# Shaping a minibinder for an IclR-ED domain

The target is an IclR-ED domain-containing protein of unclassified origin, possibly shown as a single domain: MSVSGLVLLAFAGDDEDVDEVLLGNEQRLAGHGLEPDAVRRRITETRTLGYAYSEVGVVPGTRALALPVFDTDGGLVASVAVSAMADRLSPERLATLVPLIRQQTELIAKRLSEVQKRRR

The starting design is an 87-residue minibinder: SLQRAFDIAEKADKYYKKYAKNPEKKKEAYKKGGVAAPNVAIGGYLAPPVIVSPDDEEEVDDEDVKEIRKALKKLKKKVKKYLDENQ

Backbone model:
């Protein structure tokens, strides 16, 4: 599961349904080489941290970081991810990068709210 | 619903697998200090749900998608600036 997928699952809604959704989709997860328990553990970690981080990005030799985007009501409206060569996106840099990206997600949330109003 | 979040997460995973199909070209960009920000937007304002990336060169007719892409380009620039200054 990508860092973007983890954020979507971790912050999309009702916590009590996670195991049911993962088990109900076990065959789809297996098609991606994923097990429900492993994904659930990553979701729990993501909820605790407030972001998803992977030392193994989709592109070999990269790392990835994703944060949720919430509207003003606290509803998840998107996930935002960045990736870079692994030595550039080290765990030590998260203390600065996470707040930096979170600030940008707040700006993106305002843009998405404006889009939603126009499309009503 | 959490089932919809699962469906979109699977779509994002498929997008990233397609994104990685030519890793040599992507690696060269990353080695030059590049940052990729493949991003996913969910919600009723973009129905159906879409994946928006600042790195896509594809032309886009939707003004709302263009606006989100611009915001993602700004995010990418800020992250890259931080990484370049703190190597």
């Amino acid at each position: 599961m990508s860092v973007s997928g983890l954020v979507l699952l971790a912050f999309a809604g009702d916590d009590e349904d996670v195991d049911e959704v993962l088990l109900g989709n076990e065959q789809r997860l297996a098609g991606h080489g994923l097990e429900p328990d492993a994904v659930r553990r990553r979701i729990t970690e993501t909820r605790t941290l407030g972001y998803a981080y992977s030392e193994v990005g989709v592109v070999p030799g990269t790392r990835a970081l994703a944060l949720p985007v919430f509207d003003t009501d606290g509803g998840l409206v998107a996930s935002v991810a960045v990736s870079a060569m692994a030595d550039r996106l080290s765990p030590e840099r998260l203390a600065t990068l996470v707040p930096l990206i979170r600030q940008q997600t707040e700006l993106i949330a305002k843009r998405l709210s404006e889009v939603q109003k126009r499309r009503r | 619903s959490l089932q919809r979040a699962f469906d979109i997460a699977e779509k994002a995973d498929k997008y990233y697998k397609k994104y990685a199909k030519n890793p040599e070209k992507k690696k060269e960009a990353y080695k030059k200090g590049g940052v990729a920000a493949p991003n996913v937007a969910i919600g009723g304002y973009l129905a159906p749900p879409v994946i928006v990336s600042p790195d896509d060169e594809e032309e886009v007719d939707d003004e709302d998608v263009k606006e989100i892409r611009k915001a993602l380009k700004k995010l990418k620039k800020k992250v890259k600036k931080y990484l370049d200054e703190n190597q």

The site centres on a target strand running from Val77 to Met85. The binder's short strand pairs with it, its first two helices cover the target's N-terminal region and the loop around Val58, and its third helix follows the target's C-terminal helix. All structures and binding effects here come from computer models, not from measurement.

Each candidate is built on the best design so far and compared with it. Edited residues belong to the binder, and the partners they touch belong to the target.

## The first helix and the loops

The first candidate is Gln3→Met + Phe6→Asn. In the first helix, Gln3 hydrogen-bonds to Asn25, while Phe6 rests against Leu9, Leu22, Asn25, Arg28 and Leu29. The modelled interaction gets far weaker, and no reliable pose emerges. Losing a ring from a leucine-rich patch is a plausible cause, but the edits cannot be separated.

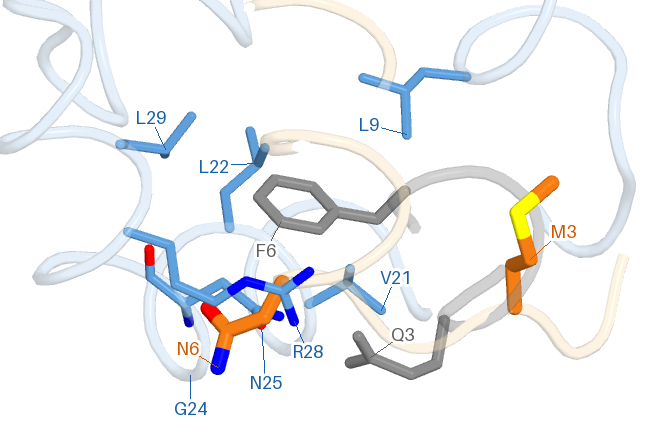
Gln3→Met + Phe6→Asn, overlaid on the earlier pose near target Leu9, Asn25 and Leu29, with old side chains gray, new ones orange and target residues blue. The close-ups each come from a single predicted structure, whose polar contacts are dashed; only those that persist from model to model count as bonds in the text.

Asp62→Glu lengthens a loop residue that forms a salt bridge with Arg119. This is predicted to impair binding. Glu62 finds no lasting partner and the binder's Asp61 takes over the bridge, suggesting that reach matters as well as charge.

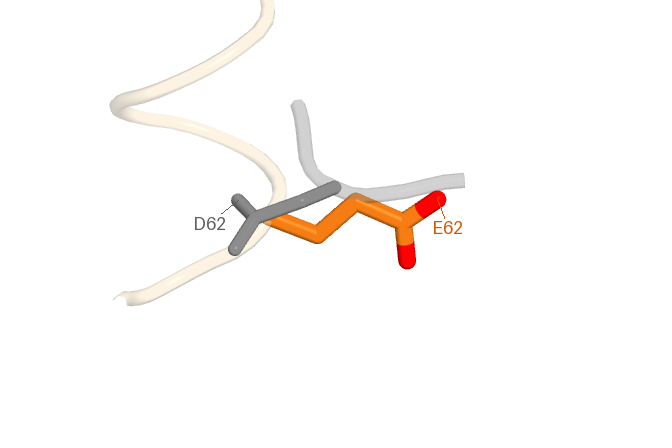
Asp62→Glu, with the old binder overlaid on the new pose and no target residue near enough to draw.

Next comes Lys27→Ile + Tyr45→Phe. Lys27, in the second helix, only grazes Val59 and Pro60; the loop residue Tyr45 lies against Val77, Leu112 and Gln116. The pair is predicted to improve binding and is carried forward. Ile27 settles on Val59, and Phe45 keeps the tyrosine's partners. Both put less polar groups beside nonpolar surface, so either could be responsible.

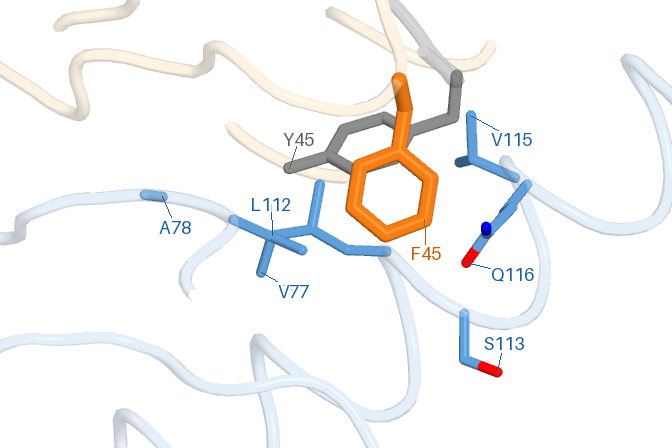
Tyr45→Phe beside target Val77, Leu112 and Gln116.

Leu2→Thr alters the start of the first helix, where leucine touches Leu9, Glu16, Val18 and Val21 and its backbone hydrogen-bonds to Glu16. The modelled interaction gets weaker. Threonine contacts Asp17 and both valines but loses Leu9 and the hydrogen bond, probably fitting this largely greasy patch less well.

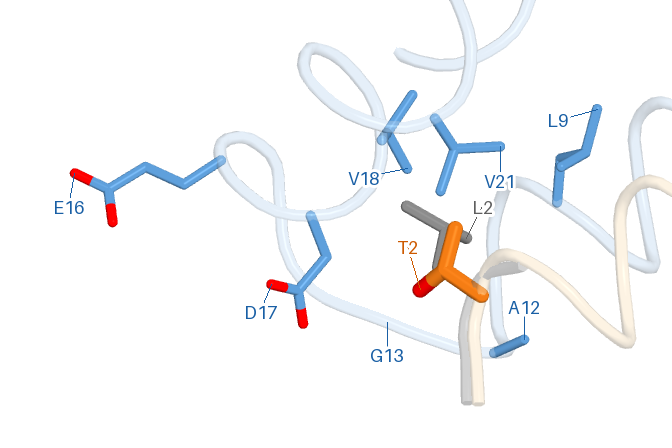
Leu2→Thr among target Leu9, Glu16, Val18 and Val21.

Ala20→Val enlarges a residue that meets Val58 at the helix's other end. Predicted binding declines. Valine touches the same partner, so the contacts offer little explanation; its branched side chain may suit the helix less well.

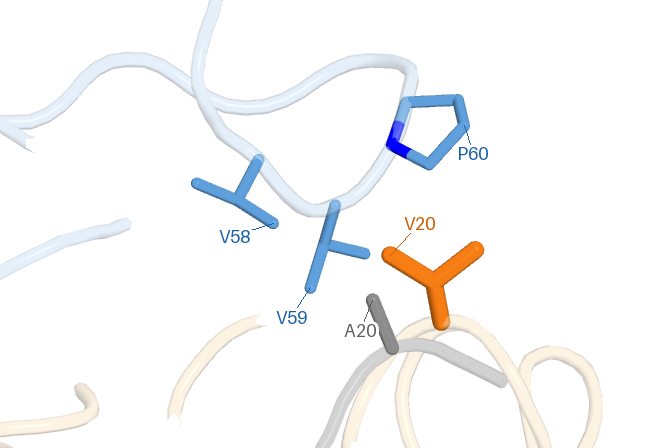
Ala20→Val beside target Val58, Val59 and Pro60.

## The paired strands

Asn39→Leu replaces a strand residue that now hydrogen-bonds to Ser4. The modelled interaction gets stronger, and the edit is kept. Leucine lies against Ala78 and Val80, while the binder's Pro38 and Val40 gain backbone hydrogen bonds to the target strand. A nonpolar side chain seems to help the strands sit together.

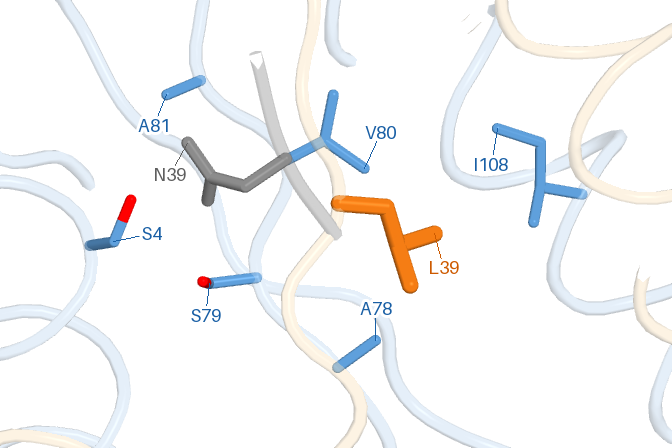
Asn39→Leu near target Ser4, Ala78 and Val80.

Pro38→Ala changes its neighbour, which touches Ala81 and shares a backbone hydrogen bond with it. This is predicted to improve binding and joins the design. The bond survives, and the binder's Leu39, Val40 and Phe45 gain contacts with target Leu112, Leu8 and Val115, respectively. Removing proline's rigid ring may let the strand settle.

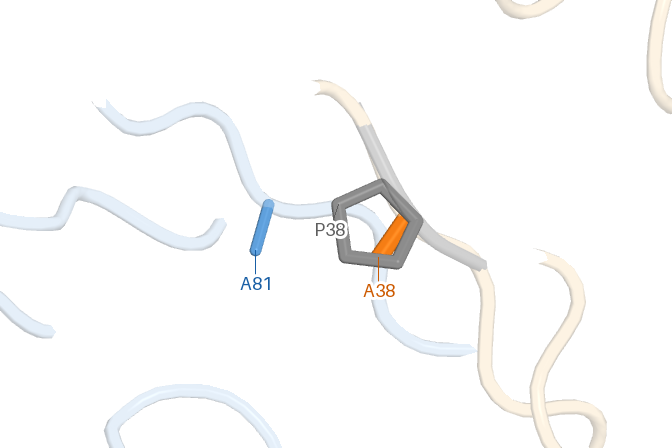
Pro38→Ala opposite target Ala81.

## The flanking helices

Leu2→His returns to the leucine on Leu9, Val18 and Val21, whose backbone now bonds to both Asp14 and Glu16. The edit is predicted to impair binding severely. Histidine keeps the valines and hydrogen-bonds to the backbone of Leu9 and Gly13, but the original bonds vanish and the binder's Phe6 loses target Leu9. The polar ring appears to unsettle this end of the helix.

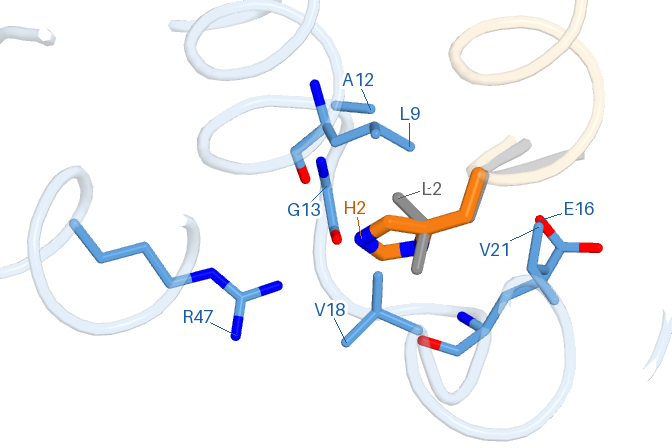
Leu2→His near target Leu9, Gly13, Val18 and Val21.

Leu2→Trp + Lys74→Asn pairs a larger ring at that patch with an edit in the third helix, where Lys74 merely brushes Gln104 and Leu107. The modelled interaction weakens. Trp2 touches Asp17 and the valines but loses Leu9 and the backbone bonds, and Asn74 has no stable contact. Tryptophan may fit poorly, though its effect is not isolated.

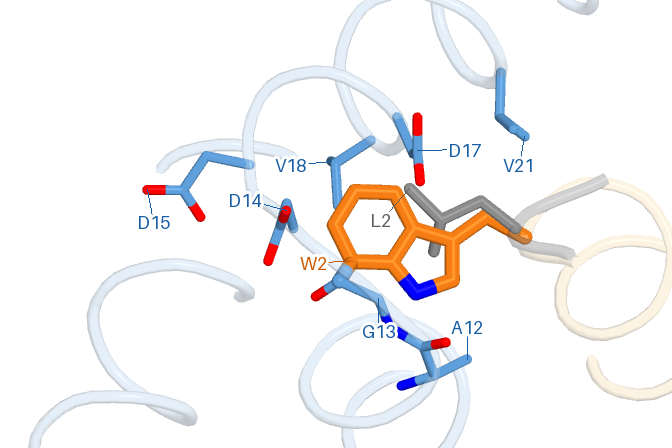
Leu2→Trp near target Asp17, Val18 and Val21.

Leu2→Ile + Ile68→Val changes the same leucine and shortens a third-helix residue resting on Arg111, Leu112 and Val115. Binding is predicted to suffer. Ile2 retains Leu9 and both valines but not the backbone bonds, while Val68 scarcely reaches Leu112. Either loss could matter, even though both side chains remain hydrophobic.

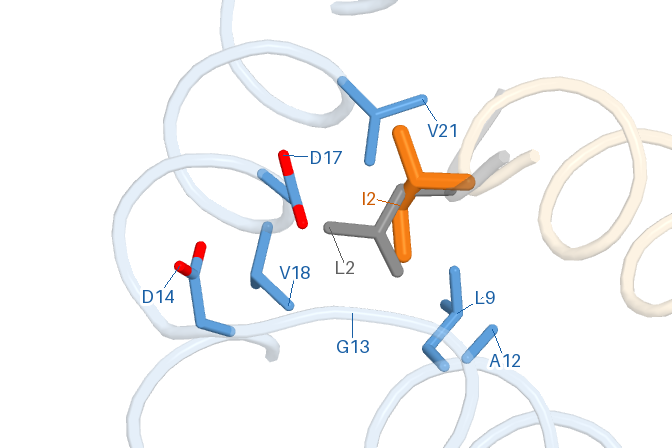
Leu2→Ile among target Leu9, Ala12, Val18 and Val21.

Tyr82→Val removes a ring that covers Arg93, Thr96 and Leu97 near the end of the third helix. The result is a weaker modelled interaction. Valine keeps the latter two but holds Arg93 only through a backbone hydrogen bond, so the ring's broad surface probably contributes.

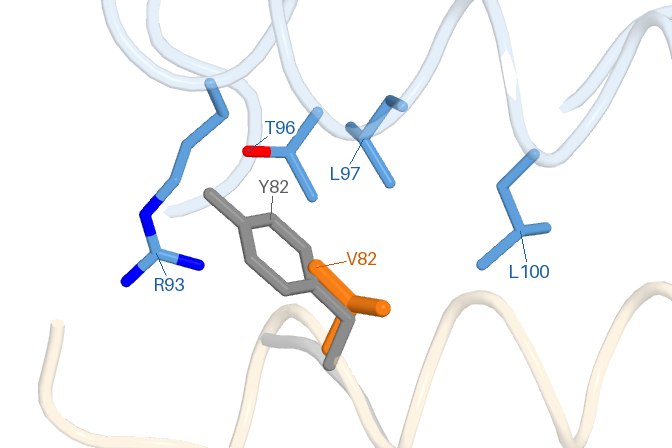
Tyr82→Val beside target Arg93, Thr96 and Leu97.

## The loop before the strand

Val35→Leu extends a residue in marginal contact with Val82, Ser83, Ala84 and Arg88. Predicted binding is essentially unchanged, and valine stays. Leucine gains Ala84, but the binder's Tyr30 loses its hydrogen bond to Ser83, perhaps cancelling any benefit.

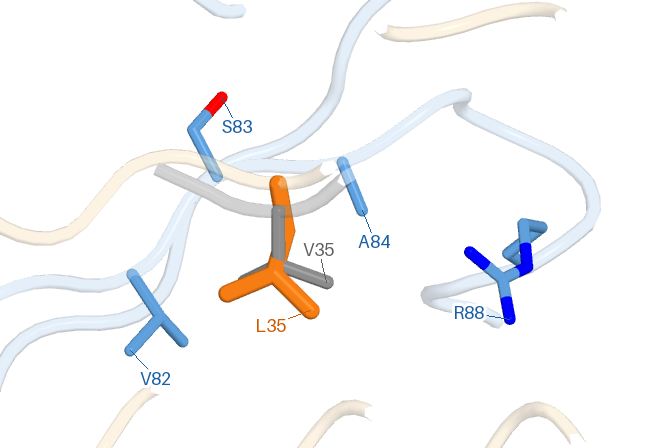
Val35→Leu near target Val82, Ser83, Ala84 and Arg88.

Gly34→His adds a side chain where glycine skims Ser83, Ala84 and Arg88. The modelled interaction gets weaker. Histidine engages them no more closely, and the loop may need glycine's backbone freedom.

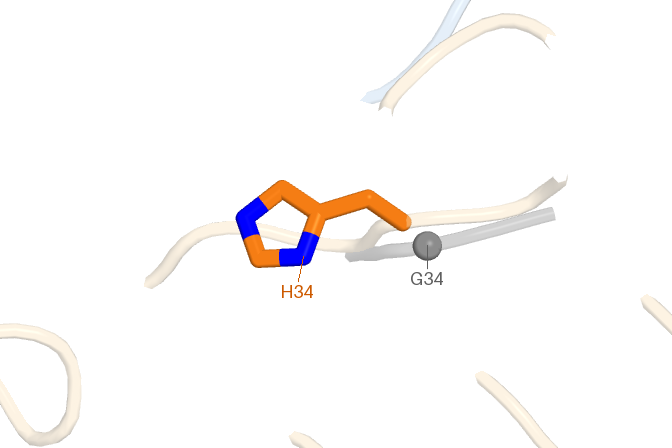
Gly34→His, with no target residue near enough to draw.

## The face of the third helix

In Ile68→Phe + Leu75→Lys, the old isoleucine touches Arg111, Leu112 and Val115, and the old leucine touches Val82, Ile101 and Gln104. Predicted binding falls sharply. Phe68 keeps only Leu112. Lys75 loses Val82, reaches Ile108 and hydrogen-bonds to the Ile101 backbone, while the binder's Asp64 loses its salt bridge to Arg119. A charge among nonpolar residues and an ill-fitting ring are both plausible causes.

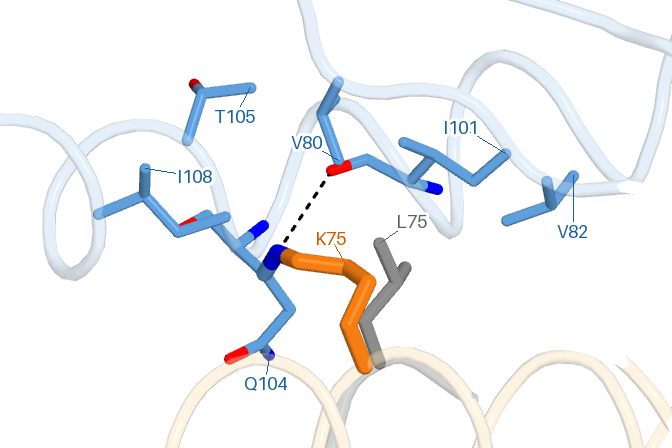
Leu75→Lys among target Val82, Ile101, Gln104 and Ile108.

Glu67→Val + Leu75→Phe changes that leucine again, along with a glutamate that forms salt bridges to Arg111 and Arg118. The combination is predicted to impair binding. Phe75 adds Val80 and Ile108 to leucine's partners, but Val67 merely touches Arg111. The lost bridges may outweigh the extra packing, or the ring itself may be too bulky.

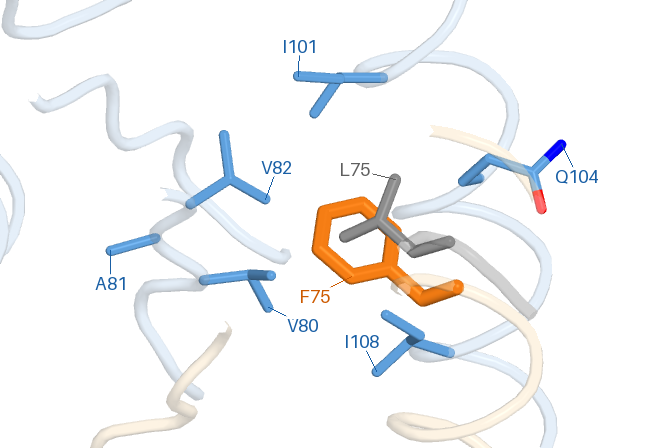
Leu75→Phe among target Val80, Val82, Ile101 and Ile108.

## The first and second helices

Gln3→Asn + Ala20→Ile shortens the partner of Asn25 and enlarges the partner of Val58. The modelled interaction becomes much weaker. Asn3 bonds to Glu16 instead, Ile20 still touches only Val58, and the binder's Glu10 and Lys14 lose packing against His32. The first helix may have shifted, through either edit or both.

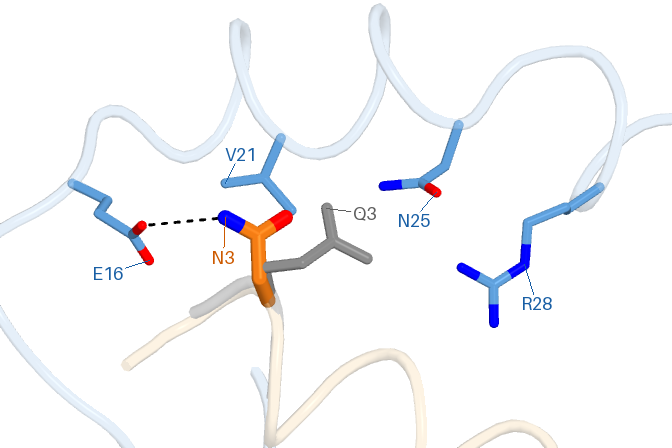
Gln3→Asn near target Glu16 and Asn25.

Tyr30→Leu replaces a second-helix ring that touches Val59, Thr62, Ala84 and Met85 and hydrogen-bonds to Ser83. The modelled interaction holds about level, and tyrosine is retained. Leucine keeps only Val59 and Met85, suggesting that these nonpolar contacts supply much of the position's value.

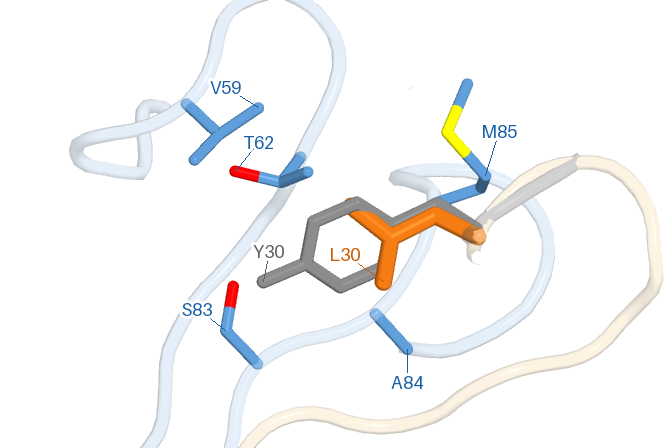
Tyr30→Leu among target Val59, Thr62, Ser83 and Met85.

Ala20→Pro revisits the alanine against Val58. It is predicted to impair binding. Proline makes no consistent target contact and, lacking a backbone NH, may distort the helix end.

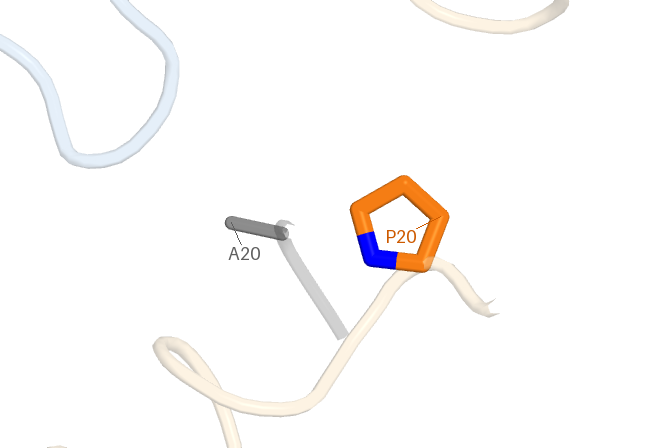
Ala20→Pro, with the old binder overlaid on the new pose and no target residue near enough to draw.

Glu10→Lys reverses a first-helix charge that pairs with Arg28; the glutamate also touches and hydrogen-bonds to His32. The modelled interaction gets weaker. Lysine keeps a bond to His32 but loses the salt bridge, and is probably repelled by the arginine.

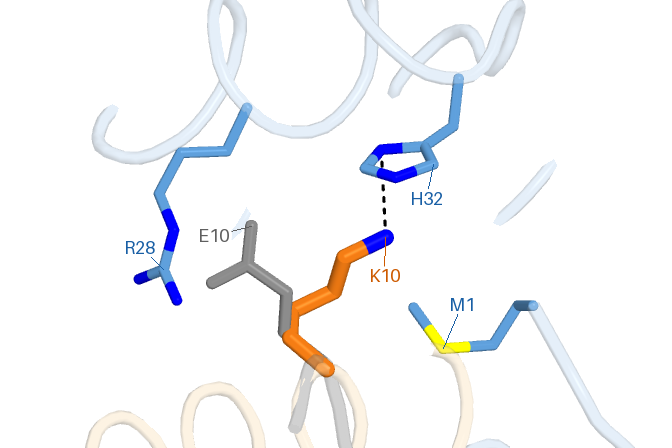
Glu10→Lys near target Arg28 and His32.

## The final complex

The best design overall carries Lys27→Ile + Pro38→Ala + Asn39→Leu + Tyr45→Phe. It is predicted to bind far better than the start, with a confidently modelled interface.

Its sequence is: SLQRAFDIAEKADKYYKKYAKNPEKKIEAYKKGGVAAALVAIGGFLAPPVIVSPDDEEEVDDEDVKEIRKALKKLKKKVKKYLDENQ

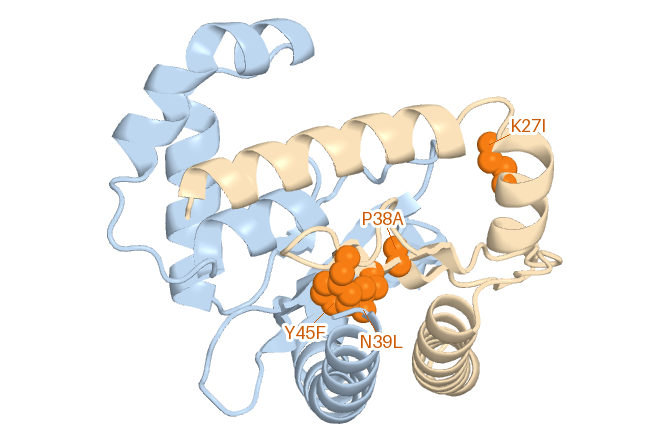
The final complex, with the target pale blue, the binder pale orange and the side chains that differ from the start as orange spheres.

## What this target wants

The predictions favor a binder strand paired with target residues 77 to 83, with alanine rather than proline at binder position 38 and a hydrophobic leucine at 39. Ile27 and Phe45 add nonpolar cover for target Val59 and Leu112, though they are supported only as a pair.

On the flanks, the models favor the binder's Leu2 against target Leu9, Val18 and Val21, a small Ala20 against Val58, and the broad Tyr82 over Arg93 and Leu97. Binder Gln3, Phe6, Ile68 and Leu75 also look worth keeping, on evidence from paired edits alone. The target's arginines suit acidic partners: Glu10 for Arg28, Asp62 for Arg119 and, less certainly, Glu67 for Arg111 and Arg118.

Binder positions 30 and 35 tolerate leucine without predicted gain. The predictions argue against polar replacements for Leu2, branching or proline at 20, histidine in place of Gly34, a longer acid at 62 and a positive charge facing target Arg28.